# Mutating a nanobody against exodeoxyribonuclease III

The target was exodeoxyribonuclease III, a DNA repair enzyme, and the sequence used may represent only one domain of it. The binding site spanned a helix, several strands and the adjoining loops.

Target sequence: MKFVSFNINGLRARPHQLAAIVEKHQPDVIGLQETKVHDDMFPLEEVARLGYNVFYHGQKGHYGVALLTKETPIAVRRGFPDDGEEAQRRIIMAEIPVALRQRHSD

Starting nanobody: QVQLVESGGGLVQAGDSLRLSCAASGRTSGITSMGWFRQAPGKERERVASIQQYPGITDYADSVKGRFTISRDNAKRTLYLQMNTLKPEDTAVYYCAALDYTGEFYWGQGTQVTVSS

Backbone model:
């Protein structure tokens, strides 16, 4: 699996940089930091067109994370365990079944 | 909040085909993917097929590749599972599922598919 972590520093201002990463690297999982977009304004359709399941946890102007996965997770959680409801929007966790069909034992 | 209703299940013979339908209603904004799962008696629920909301990339369990096809009609808000060359081991309750951006799964009530030998 190929993982990319990318501090996009304003998702709506820089969609071309995300698209370039996908085109060049074809990652299996992308973690975005500093999306700076409230969930109500997240450009879900535009980002999903890149060929990923899209999960996000964001607020306007500060912080904000997104997780893009080719494989469908079996579980996704937003925020830290035991955080209050108003915790800062900095973390998303996903459980993804690893490739059962593409084993290379050697 | 999305609501999912499956239909099209039934009793068929091995080698037959069936098409399952899943009507989606209510709030569909924020859905990142949809799919079909199945659960046979005494077994855990397993993914059968999934389709990303956009651009529509599909994925299948190995046991159904080449026999089952997931598709959708966005204008009708309907997800389909075409099941060809059915086998007795395909016998299960089939569930339509939607996964939203928060990671929440939404499930239909299920439709029974029974394949006799």

Residues are numbered sequentially along each chain, not by an antibody scheme. All structures and effects on binding were computed predictions, not measurements.

In the starting model, CDR1 lay against a target strand, with binder Thr32 hydrogen-bonded to the backbone of target Val54 and binder Ser33 to target Asn53. CDR2 covered the helix at target Ala48 and the loop at target Gly51 and Tyr52. CDR3 reached target Asp39, Phe55, Tyr56, Ile74 and Arg78. Every mutation was made in the binder, and each mutant was compared with its parent, the best design up to that point.

1. Tyr54Phe, Tyr101Phe and Phe105Glu together were predicted to be strongly deleterious. In the parent, binder Tyr54 rested on target Ala48, binder Tyr101 on target Asp39 and Tyr56, and binder Phe105 on target Ile74. The mutant could not be placed reliably, so its contacts were unknown. Losing two hydroxyls or putting a charge beside a hydrophobic isoleucine may have been costly, but the effects could not be separated.

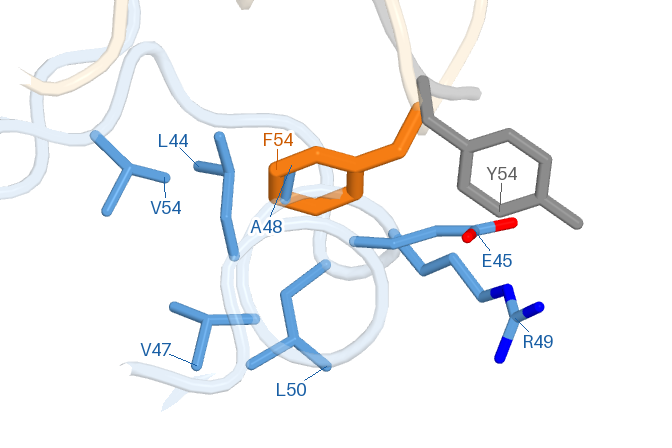
Tyr54Phe laid onto the parent's pose near target Leu44, Glu45 and Ala48, with the old side chain gray, the new one orange and target residues blue. Only one of the repeated predictions is pictured each time, with dashes for its possible hydrogen bonds; a bond that most other predictions lack is treated as absent in the text.

2. Gly30Leu with Ser33Asn decreased predicted affinity. Binder Gly30 had only grazed target Leu44, while binder Ser33 had hydrogen-bonded to target Asn53. Both mutations added bulk to CDR1, and replacing glycine also restricts a backbone. No dependable complex emerged to show which change mattered.

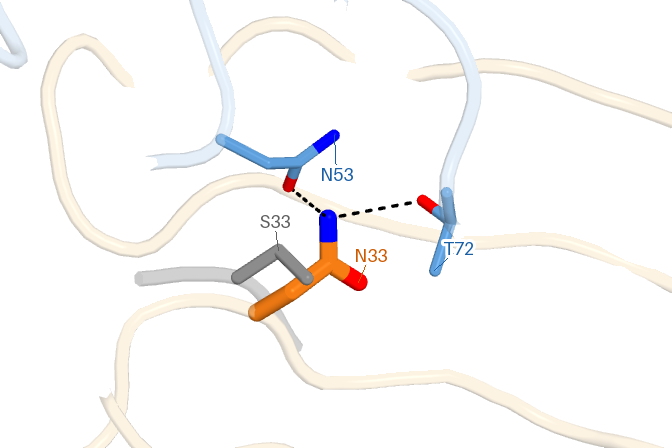
Ser33Asn beside target Asn53 and Thr72.

3. Tyr54Arg, Tyr101Ser and Gly103Ser were expected to hurt badly. Two aromatic rings that had packed against the target were removed, one at target Ala48 and one at target Asp39 and Tyr56. Binder Gly103 had merely brushed target Phe55 and Val76. Lost packing was a plausible cause, although the mutant's position was uncertain.

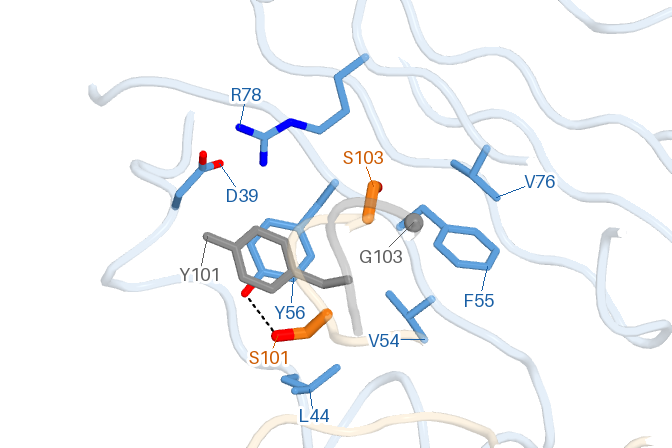
Tyr101Ser and Gly103Ser with target Asp39, Phe55, Tyr56 and Val76.

4. Ile57Pro and Leu99Tyr sharply decreased predicted affinity. Binder Ile57 had lain against target Gly51, and binder Leu99 against target Phe55, but the mutant had no well-defined binding mode. Proline may have distorted CDR2, or tyrosine may have been too large for the space that leucine filled.

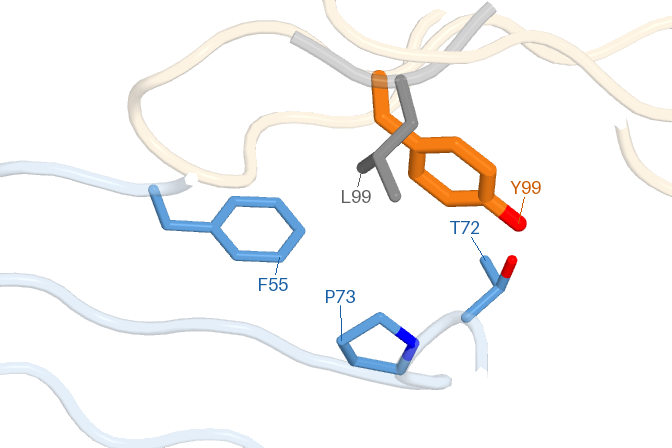
Leu99Tyr near target Phe55, Thr72 and Pro73.

5. The combination of Ile31Leu, Ser50His and Gln52Ser was predicted to be harmful. Binder Ile31 had made no consistent contact, and binder Ser50 had scarcely reached target Thr72. Binder Gln52, however, had hydrogen-bonded to the backbone of target Gly51, Tyr52 and Lys70. Serine was probably too short to reach these loops, though histidine's bulk could also have contributed, and no trustworthy model was available to decide.

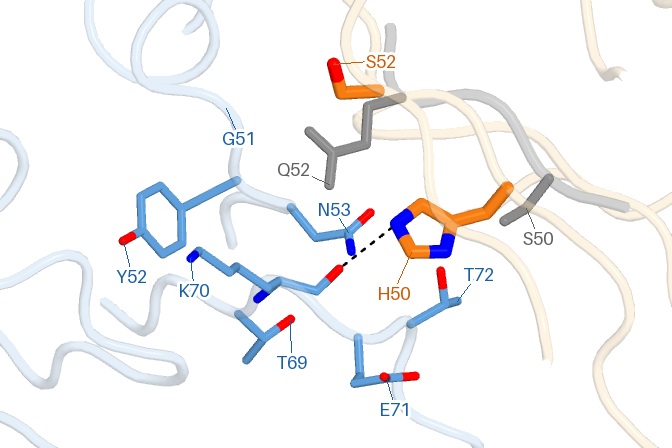
Gln52Ser and Ser50His with target Gly51, Tyr52, Lys70 and Thr72.

6. Thr32Gln alone was predicted to be deleterious. The parent's threonine had both bonded to the backbone of target Val54 and packed against target Phe55. With glutamine, the nanobody found no convincing placement. A longer, more flexible side chain probably fitted poorly so close to the strand.

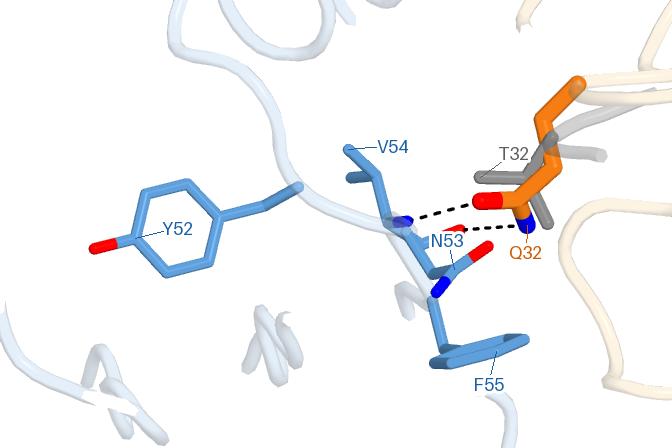
Thr32Gln beside target Asn53, Val54 and Phe55.

7. With Leu99Ser, Tyr101Val and Thr102Asp, predicted affinity decreased greatly. These CDR3 residues had covered target Phe55, Asp39, Tyr56 and Arg78, and binder Tyr101 had shared a backbone-to-backbone hydrogen bond with target Tyr56. Aspartate could in principle pair with the arginine, but no reliable complex supported this. Shrinking two packing side chains may have outweighed any such attraction.

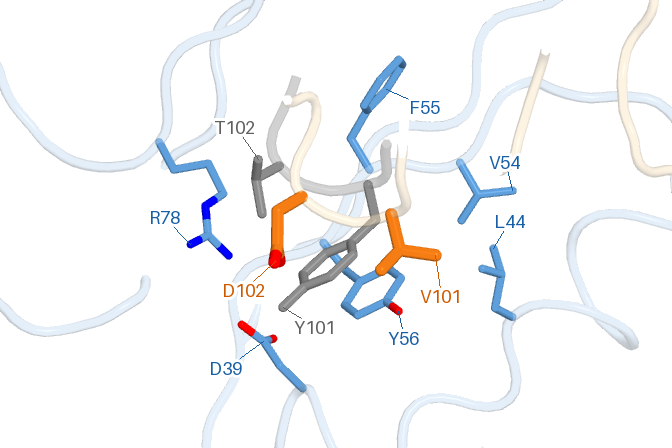
Tyr101Val and Thr102Asp laid onto the parent's pose near target Asp39, Tyr56 and Arg78.

8. Tyr54Arg, now on its own, was expected to hurt. The tyrosine had rested on target Ala48, whereas the mutant's contacts could not be assigned. A flexible, charged chain probably covered this small hydrophobic spot less well than a ring. The loss was smaller than in mutant 3, suggesting that the CDR3 mutations there had added to the damage.

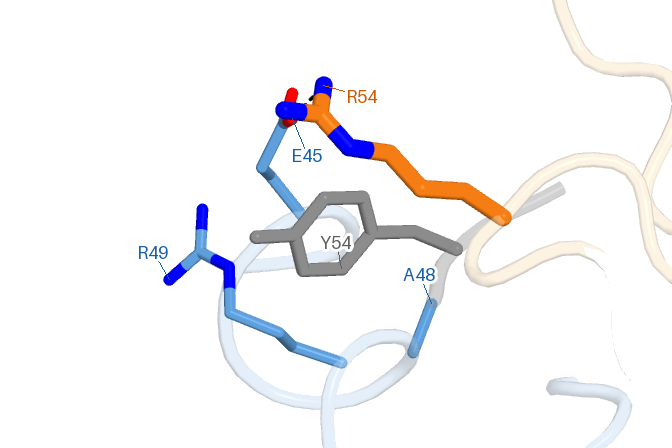
Tyr54Arg near target Glu45, Ala48 and Arg49.

9. Pro55Gly was predicted to be beneficial. Proline had lightly touched target Ala48, Arg49 and Gly51, and glycine kept only the faint contact with Arg49, so its own contacts did not explain the gain. Removing proline's backbone constraint may have let CDR2 settle more comfortably. This mutant became the parent.

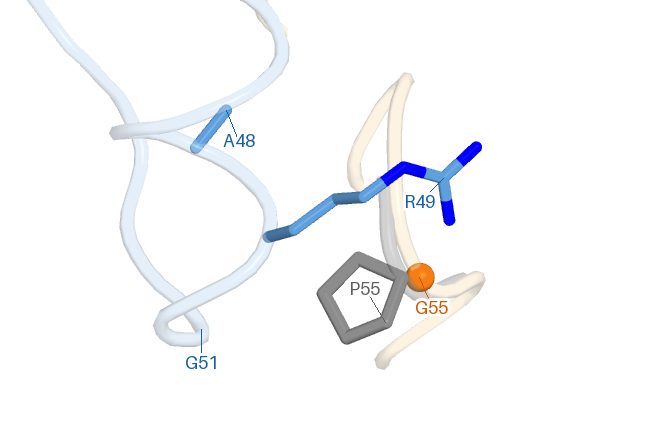
Pro55Gly with target Ala48, Arg49 and Gly51.

10. Thr32Asn caused a large decrease in predicted affinity. In the new parent, binder Thr32 packed against target Asn53 and Phe55 and still bonded to the backbone of target Val54. The mutant gave no credible pose. Asparagine can form hydrogen bonds but lacks threonine's branched shape and methyl group, which may have mattered in this parent.

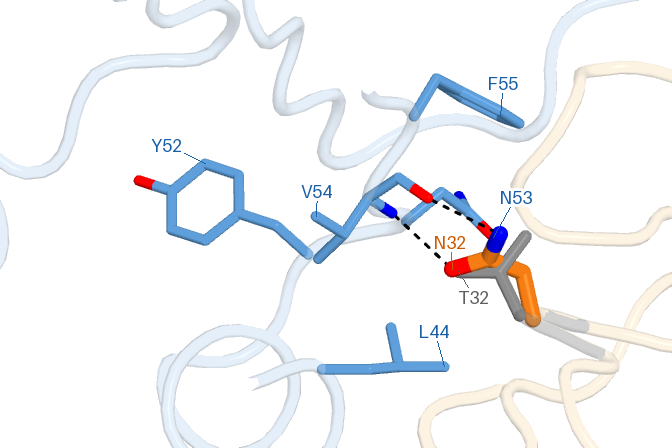
Thr32Asn beside target Asn53, Val54 and Phe55.

11. Ser33Thr, Ser50Val and Phe105Gln were predicted to be very harmful. The parent's two serines hydrogen-bonded to target Asn53 and Thr72 respectively, and binder Phe105 lay on target Ile74. The mutations added branching at two small polar positions and replaced a ring with an amide. With the complex unresolved, none could be singled out.

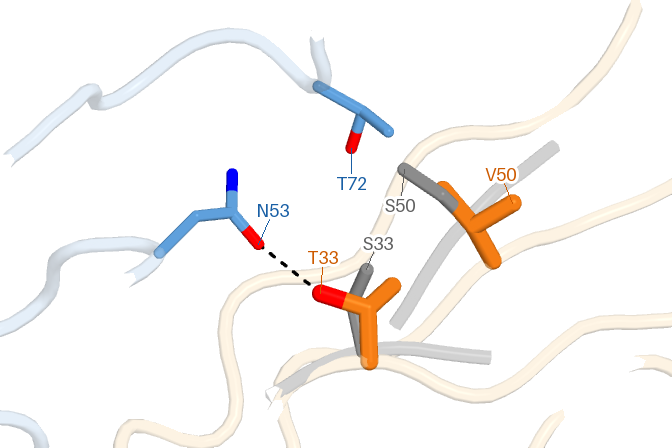
Ser33Thr and Ser50Val with target Asn53 and Thr72.

12. Leu99Phe was expected to hurt severely. Leucine had packed against target Phe55, and phenylalanine left the nanobody without a settled position. Together with the tyrosine in mutant 4, this suggested that the space suited a branched aliphatic side chain better than a ring. An aromatic target residue does not necessarily want an aromatic partner.

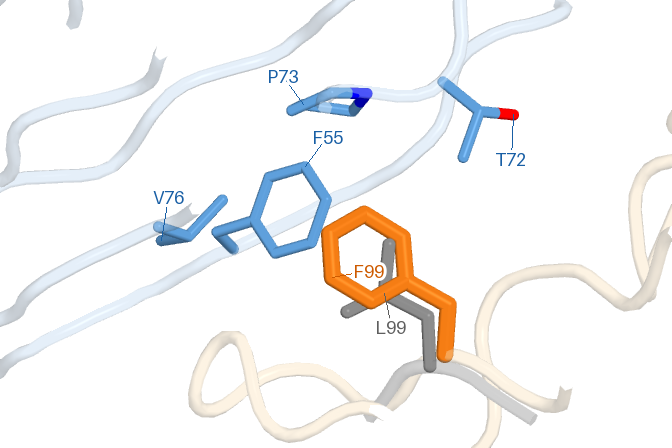
Leu99Phe near target Phe55, Pro73 and Val76.

13. Thr32Asn, Gln52Leu and Gly55Thr together were predicted to be roughly neutral. Binder Asn32 kept the bond to the backbone of target Val54 and packed against target Asn53 and Val54, but no longer Phe55. Binder Leu52 gave up glutamine's hydrogen bonds and lay against target Gly51, Tyr52 and Asn53. Binder Thr55 gained packing with target Arg49, while binder Ile57 lost its contact with target Gly51. Since Thr32Asn alone had fared so poorly, one or both CDR2 mutations apparently compensated. The parent was retained.

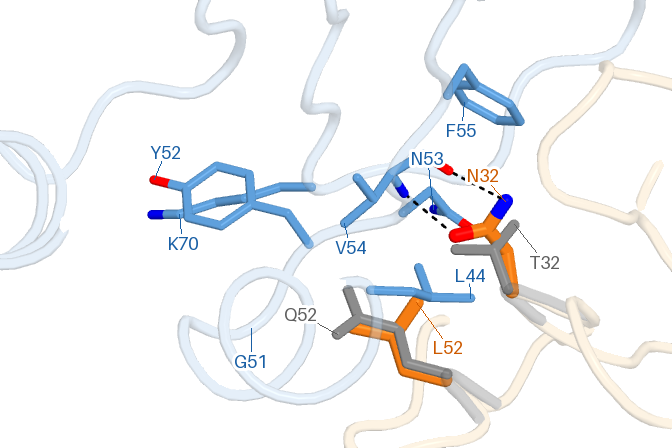
Gln52Leu and Thr32Asn with target Gly51, Tyr52, Asn53 and Val54.

14. Ser33Ala with Ser50Tyr was predicted to be deleterious. Alanine lost the hydrogen bond to target Asn53 and only skimmed the surface, while tyrosine replaced the bond to target Thr72 with packing. Binder Phe105 also lost its contact with target Ile74. The added ring apparently did not repay these losses.

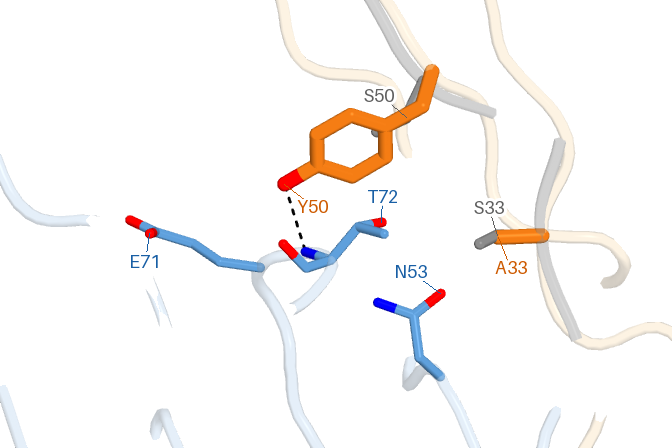
Ser50Tyr and Ser33Ala near target Asn53, Glu71 and Thr72.

15. Ile31Met and Gly55Ala increased predicted affinity. Methionine, like the isoleucine before it, only grazed target Leu44. Alanine turned glycine's faint contact with target Arg49 into packing. Nearby, binder Gln52 gained packing against target Gly51, and binder Tyr54 gained a backbone hydrogen bond to target Arg49. The location of these gains pointed to alanine, although it was not tested alone. Both mutations were carried forward.

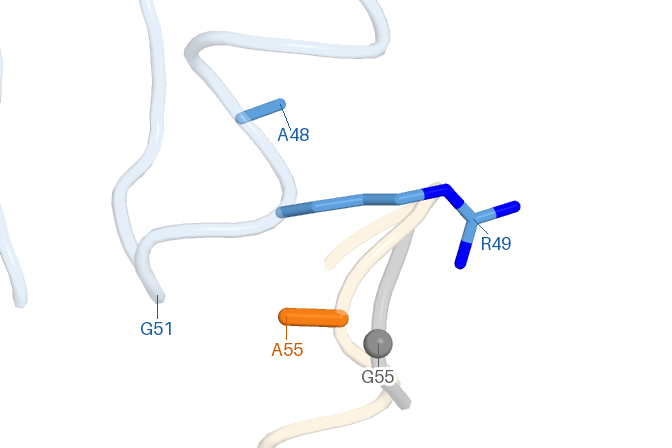
Gly55Ala with target Ala48, Arg49 and Gly51.

16. Ser33Asn, Gln53Trp and Asp100Val were expected to help. Where serine had bonded only to target Asn53, binder Asn33 bonded to both target Asn53 and Thr72 and packed against the former. Binder position 53 still made no steady contact, and position 100 still just brushed target Phe55. Binder Arg47 and Ser50 lost their bonds to target Thr72, and binder Thr32 its packing against target Asn53. The bridging amide may have contributed, but Ser33Asn had also been part of the unfavorable mutant 2, so its companions or the changed parent probably mattered. All three mutations entered the parent.

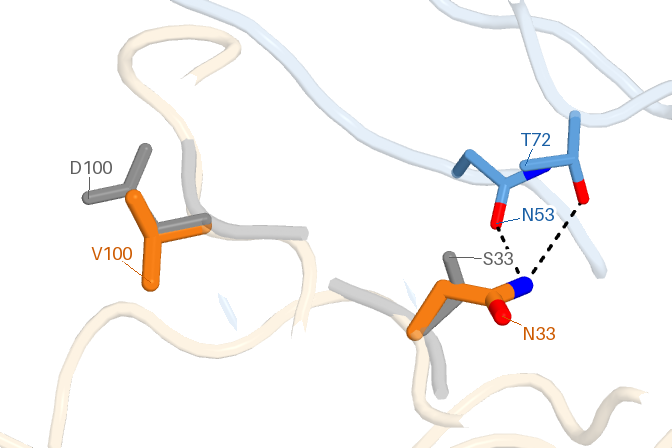
Ser33Asn and Asp100Val, shown with target Asn53 and Thr72.

17. Tyr54Glu was predicted to be harmful. Tyrosine had by now spread across target Leu44, Glu45 and Ala48. Glutamate still packed against the helix and formed a salt bridge with target Arg49, but it lost the backbone bond to that residue and the packing with target Leu44. It also sat near the like charge of target Glu45. Repulsion and the missing ring probably outweighed the new ion pair.

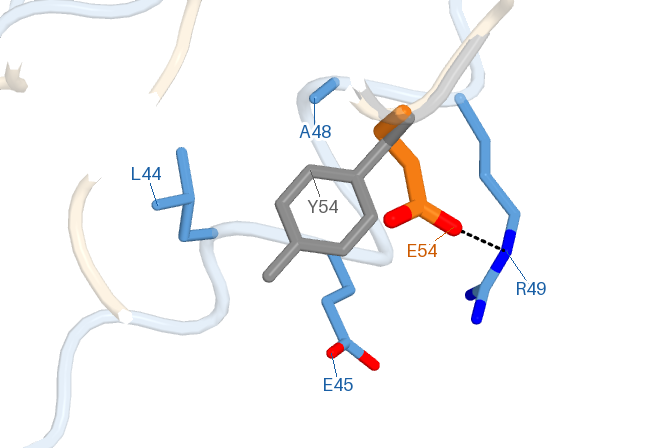
Tyr54Glu against target Leu44, Glu45, Ala48 and Arg49.

The best design was mutant 16, with a predicted interface far better than that of the starting nanobody. Relative to the start, it carried Ile31Met, Ser33Asn, Gln53Trp, Pro55Ala (by way of glycine) and Asp100Val.

Final nanobody: QVQLVESGGGLVQAGDSLRLSCAASGRTSGMTNMGWFRQAPGKERERVASIQWYAGITDYADSVKGRFTISRDNAKRTLYLQMNTLKPEDTAVYYCAALVYTGEFYWGQGTQVTVSS

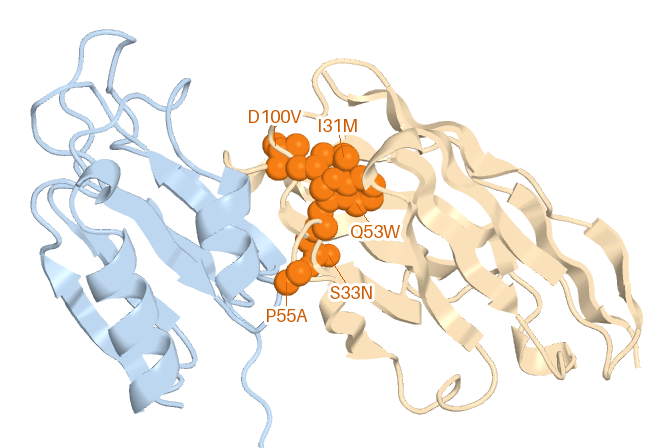
The whole final complex, with the target pale blue, the binder pale orange and side chains that differ from the start as orange spheres.

Along the target's strands, the predictions favored compact polar residues in CDR1. Binder Thr32 met the backbone of target Val54 and the ring of Phe55, while binder Asn33, in the final combination, bridged target Asn53 and Thr72. In CDR3, they favored keeping Leu99 against target Phe55, Tyr101 against target Asp39 and Tyr56, and Thr102 against target Arg78, although the last two positions were only ever changed in groups.

At the helix and its loop, the predictions favored binder Tyr54 across target Leu44, Glu45 and Ala48, followed by a small residue at position 55, with alanine reaching target Arg49. Binder Gln52 and Ile57 held the loop around target Gly51, though leucine at position 52 was tolerated in one combination. The binder residues to avoid, by these predictions, were a charged side chain at 54, proline at 55, an aromatic ring at 99, and an amide at 32 introduced on its own.